User: The site on large ribosomal subunit protein uL22 mixes exposed leucines, a valine and a phenylalanine with several arginines and a few acids. How does a minibinder cover the greasy parts while accommodating the charges?

Target: MNGFEWCAKHRFARISPSKVRLVMDLVRGRPCDEALELLRFNRRRAAGMIGRVIKSAMASADEAEANMRNLYISEARVDSGPAYPRWRPKDRGRAHPILKRTSHIFIGVTDK

Starting binder: SVREIQDKAERFVVGVQKKYAEIYFRASKEEKKKLRKLLEEVMDLIFEEFDKIRSLEDFEEFVEGIAEIYEKYGYDSSFIYEIFEEIIQ

A model of the two together, with the target as the first chain:
């Protein structure tokens, strides 16, 4: 089918959307192989998460016999997930919740 | 507005990262090792400072910080300022 896009997602990732987005900016629109090389040496947690989602999308494309050499990231999107409270360590004087944000990571790849 | 400045800062980051990738994939194996260290420092600065950008002055300091890292590793930093100027118009 012309215009096919293969997608993968990682919902409820335990990392803030802004942190994911900053790493996503490194790879958005790049050939998948180049994106994976850039992420491989990146020490940020988001790099590992994004890399795994890219590989999942690529695996779907590979199963559909896409041209893997021409595969590039056509969609890279981060949505906010739910926040959950986390309490400070026990040496604090008063209860003071810290909200931990989560992310929904979406990657689409296409060979055209 | 703060949202407008942060949108511009993200466009700036995207532009710089595009140029980085162009330089990286044309570089020799030995230069790639140096470029990976450069990117590590740039990403450290971005992660530390990006969410603190609230004004044009903050944005300018952010741009200067990234440019200084490129110069530290011996790379021309003029493209960083060109990207910044294109965006703040």

Reply: It starts with two helices. Binder M43, I46, F47 and F50 cover target L22 and V23, while binder Y24 and F25 lie against target E37 and L38. Binder E40 and D44 form salt bridges to the target loop carrying R43 and R44. The structures and the effect of every change are computed predictions, not measurements.

User: What does E10->R/V14->Q/M43->F do to the binder?

Reply: It scores level with the start, which remains the current lead. Binder R10 turns a like-charge approach to target D25 into a salt bridge, but sits near target R21 and R28. Binder Q14 still meets target D25, and F43 reaches target L26 as well as V23. Gains and costs may cancel.

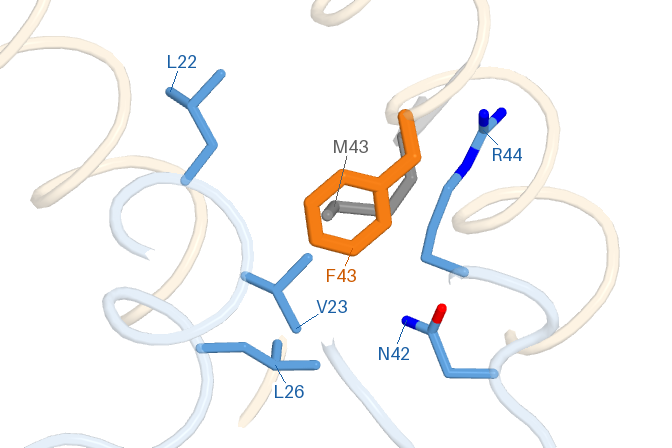
M43->F near target V23 and L26, with the old side chain gray, the new one orange and target residues blue. Only one of the repeated predictions is pictured each time, with dashes for its possible hydrogen bonds; the description keeps to bonds found in a majority of the models.

User: What about R36->M?

Reply: It is predicted to impair binding severely. Binder R36, on helix 2, rests against target F41, whereas methionine only grazes target E37, L38 and F41. Weaker packing on that ring is a plausible cause.

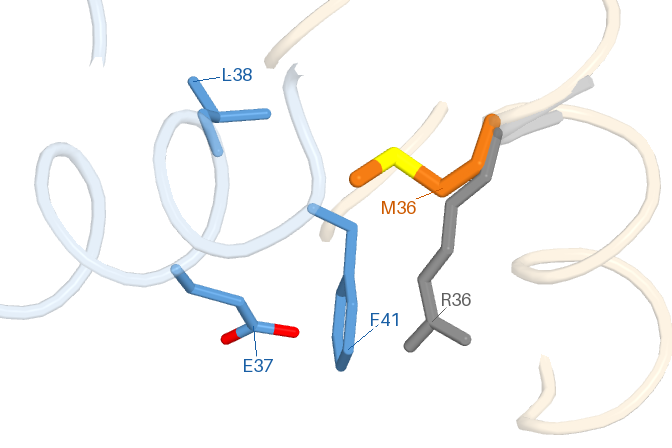
R36->M beside target E37, L38 and F41.

User: And K32->Y/E40->Q/D44->Y?

Reply: This scores far below the lead, and the variant cannot be placed reliably on the target. Binder K32 hardly met target E37, but E40 and D44 paired with target R43 and R44. Removing both acids may be responsible, though no change is isolated.

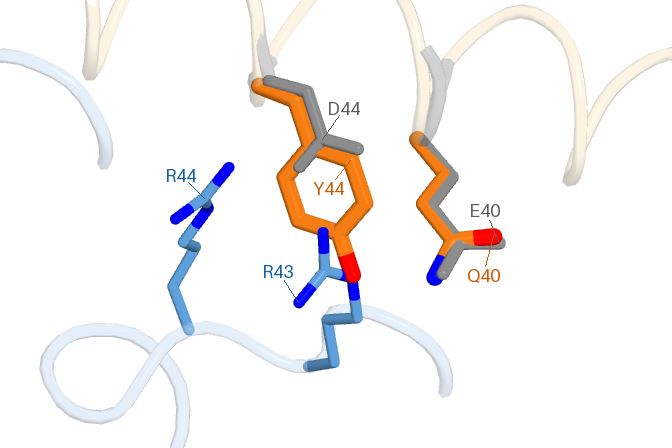
D44->Y/E40->Q by target R43 and R44, overlaid on the earlier design's pose.

User: How does Y24->R/K32->F/D51->S fare?

Reply: The predicted effect is strongly negative, with no trustworthy arrangement from which to read new contacts. Binder Y24 hydrogen-bonded to target E37 and lay against target L38, while binder K32 and D51 were marginal. That makes the lost tyrosine a reasonable suspect.

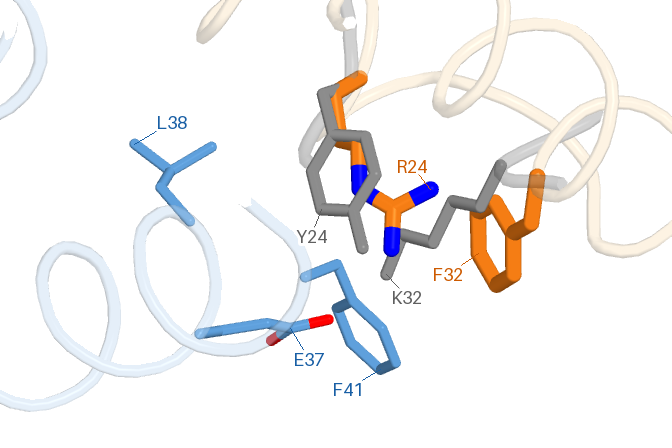
Y24->R/K32->F by target E37, L38 and F41, overlaid on the earlier design's pose.

User: What happens with D51->E alone?

Reply: Predicted binding is essentially unchanged, so D51 stays. Either acid only brushes target S18, and the extra carbon adds no contact.

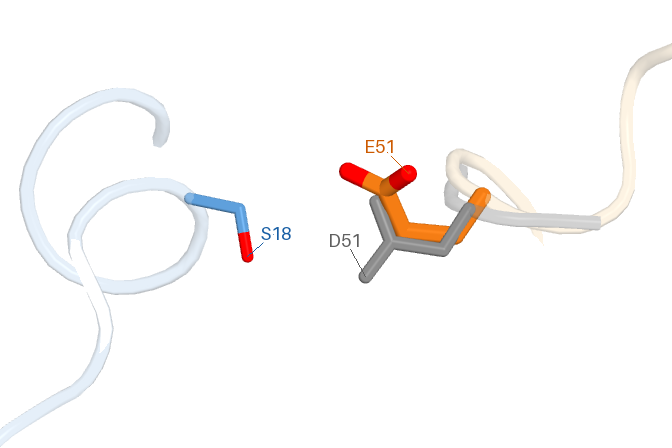
D51->E next to target S18.

User: And V14->A?

Reply: This is predicted to improve binding and becomes the current lead. Alanine on helix 1 keeps valine's contact with target D25, and neighbouring binder V13 now settles against target L22. The helix may sit a little differently, helping to cover that leucine.

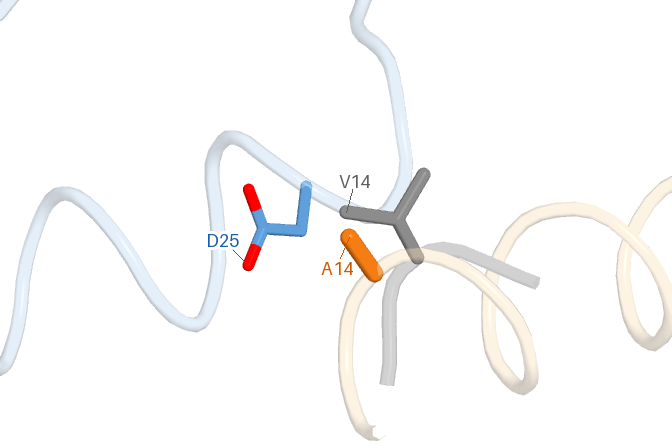
V14->A beside target D25.

User: What does D44->M/F50->L do on that background?

Reply: It scores well below the lead, a large drop. Binder D44's salt bridge with target R44 gives way to a glancing methionine contact, and L50 fails to hold target L22 as the larger ring did. Binder M43 picks up that leucine, but V13 loses it. Lost charge pairing, lost packing or both could explain the result.

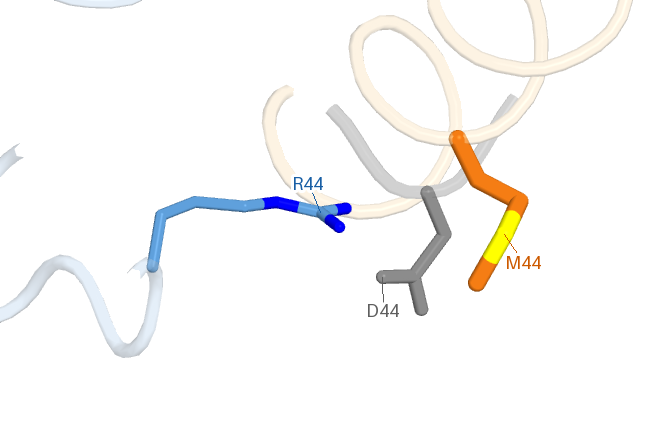
D44->M beside target R44.

User: How about E22->D/I46->Y?

Reply: The predicted effect is positive, and both changes carry forward. Binder E22 had no stable partner, whereas the shorter D22 forms a salt bridge with target R30. Binder Y46 offers a broad ring to target L22, where isoleucine sat before. Elsewhere, binder Q17 gains a hydrogen bond to that leucine's backbone, M43 packs against the same residue, and D51 hydrogen-bonds to target S18. The credit cannot be divided between the two changes.

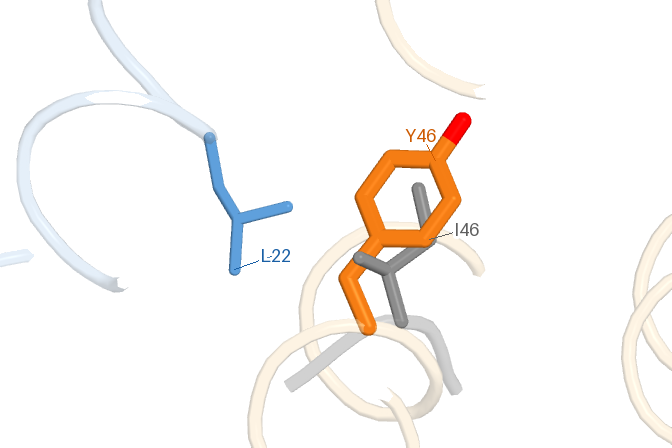
I46->Y against target L22.

User: What comes of Q17->L/R36->Q/E40->N?

Reply: It is predicted to impair binding. Binder L17 touches target L22 and L26 but cannot make glutamine's hydrogen bond to the target backbone. Binder Q36 stays on target F41, and N40 trades a salt bridge with target R43 for hydrogen bonds to the backbone of target F41 and R43. Binder Y20 and L39 also lose target L26, and binder M43 loses target V23, so looser hydrophobic coverage may contribute.

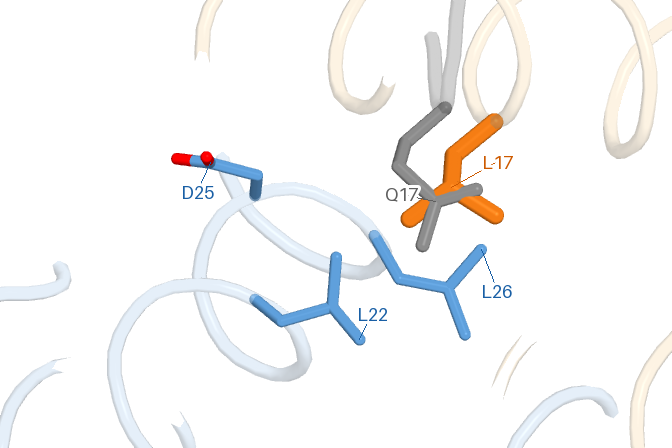
Q17->L among target L22, D25 and L26.

User: And R36->Q by itself?

Reply: It ties with the lead, which keeps R36. Glutamine preserves the contact with target F41, and binder Y24 and L39 join it there. Unlike methionine, both polar side chains stay on that ring, suggesting that contact matters more than positive charge. The previous round's loss therefore probably involves Q17->L, E40->N or the combination.

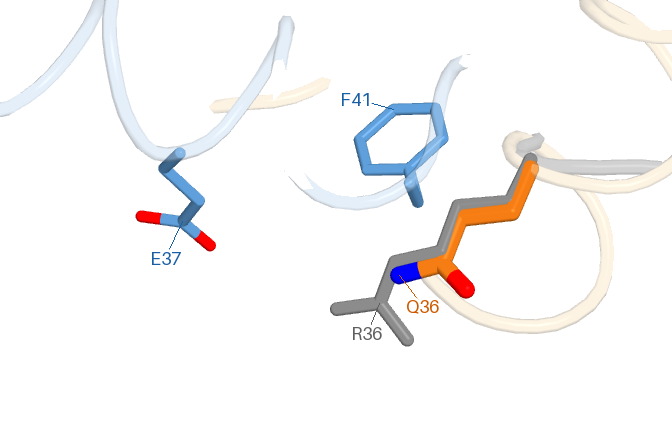
R36->Q near target E37 and F41.

User: What is the effect of V13->I/D22->E?

Reply: The predicted effect is sharply negative. Binder I13 only skims target L22, and binder E22 loses aspartate's salt bridge with target R30. Some contacts appear elsewhere, but binder F47, F50 and D51 lose theirs with target V23, L22 and S18, respectively. Each change adds just one carbon, so the fit seems sensitive at one or both positions.

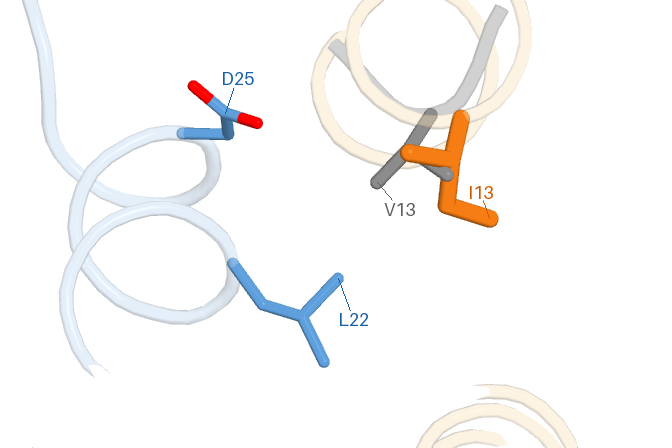
V13->I near target L22 and D25.

User: Does K37->E make a difference?

Reply: Its predicted effect is neutral, and it is not kept. Neither side chain at this helix 2 position has a lasting target contact, which probably explains why reversing the charge is tolerated.

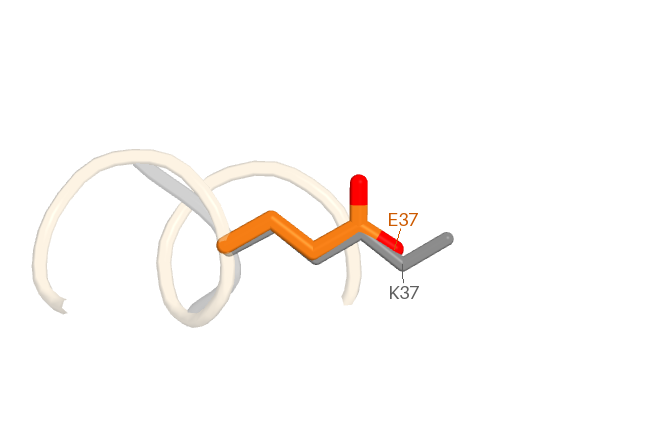
K37->E on the binder, with no target residue near enough to draw.

User: What about L39->H/E40->N/Y75->Q?

Reply: It scores above the current lead and replaces it. Binder H39 retains leucine's contact with target L26. Binder N40 gives up the salt bridge with target R43 but still lies against it, and its amide hydrogen-bonds to the backbone of target F41. Binder A21 gains target L38, while binder loop position 75 has no regular partner before or after. The backbone bond may help, but E40->N also appeared in a lower-scoring combination, so it cannot take the credit alone.

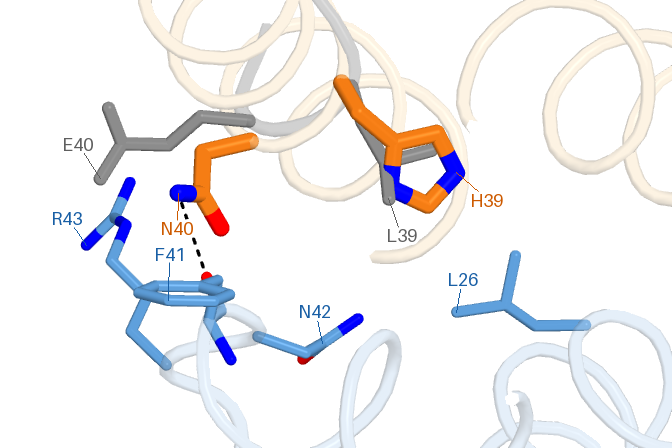
E40->N/L39->H with target L26, F41, N42 and R43.

User: And Q17->S/D51->Y?

Reply: This is predicted to impair binding greatly. The short binder S17 keeps only target D25, losing target L26 and the bond to the backbone of target L22. Binder Y51 contacts target S18 and L22 and bonds to the former's backbone, but forfeits the salt bridge that D51 makes with target K19 in this lead. Both rounds replacing binder Q17 lose its hydrogen bond and score lower, which is suggestive, although neither isolates it.

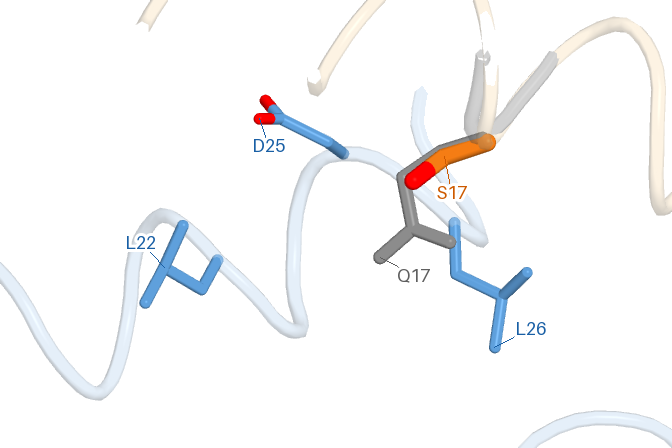
Q17->S among target L22, D25 and L26.

User: How does V13->H/F25->E/F47->D turn out?

Reply: It scores far below the lead and yields no dependable complex. Binder V13 covered target L22, binder F25 met target E34, E37 and L38, and binder F47 spanned target K19, L22, V23 and R44. Polar replacements plausibly strip away hydrophobic packing, and E25 would bring a binder acid near two target acids.

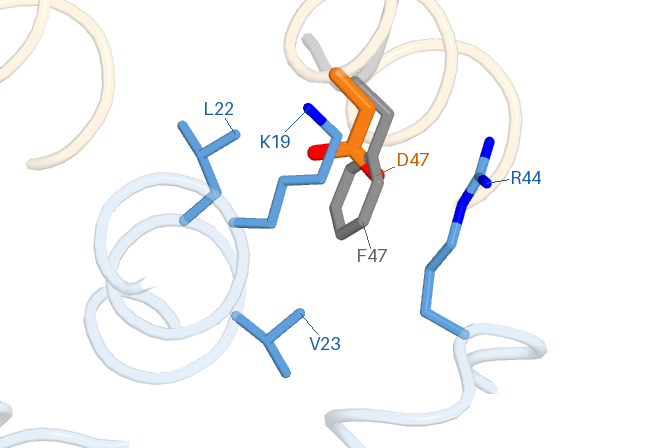
F47->D by target K19, L22, V23 and R44, overlaid on the earlier design's pose.

User: What does A14->Y do?

Reply: It scores about the same, so alanine stays. Binder A14 now only grazes target D25, while tyrosine lies against target D25 and R28. The extra contact brings no predicted gain, and since so large a ring is tolerated, size alone does not explain alanine's earlier advantage over valine.

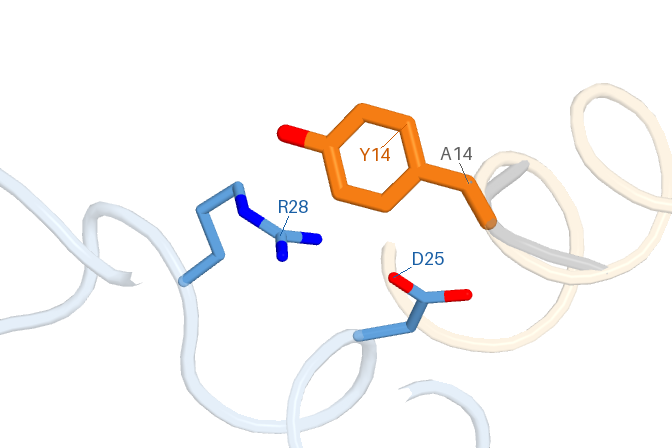
A14->Y beside target D25 and R28.

User: Which design is best overall?

Reply: The one carrying V14->A/E22->D/L39->H/E40->N/I46->Y/Y75->Q. It scores far above the start, and its interface is predicted with confidence.

Final binder: SVREIQDKAERFVAGVQKKYADIYFRASKEEKKKLRKLHNEVMDLYFEEFDKIRSLEDFEEFVEGIAEIYEKYGQDSSFIYEIFEEIIQ

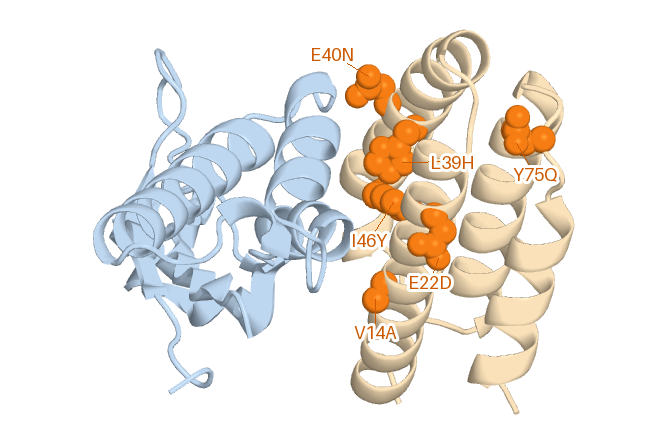
The whole final complex, with the target pale blue, the binder pale orange and side chains that differ from the start as orange spheres.

User: So what does this target want from a binder?

Reply: The predictions favor hydrophobic and aromatic cover over target L22 and V23, supplied by binder V13, M43, Y46, F47 and F50. They also favor rings at binder 24 and 25 over target E37 and L38, and arginine or glutamine at binder 36 against target F41.

Around that packing, the favored design has acids at binder 22, 44 and 51, paired respectively with target R30, the R43 and R44 loop, and K19. Amides at binder 17 and 40 hydrogen-bond to the target backbone. Binder 14 accepts alanine or tyrosine, and 37 accepts either charge.

The predictions argue against methionine at binder 36. With less certainty, because those changes came in groups, they also disfavor replacing binder Q17, D44 or the interface aromatics, and enlarging V13 or D22.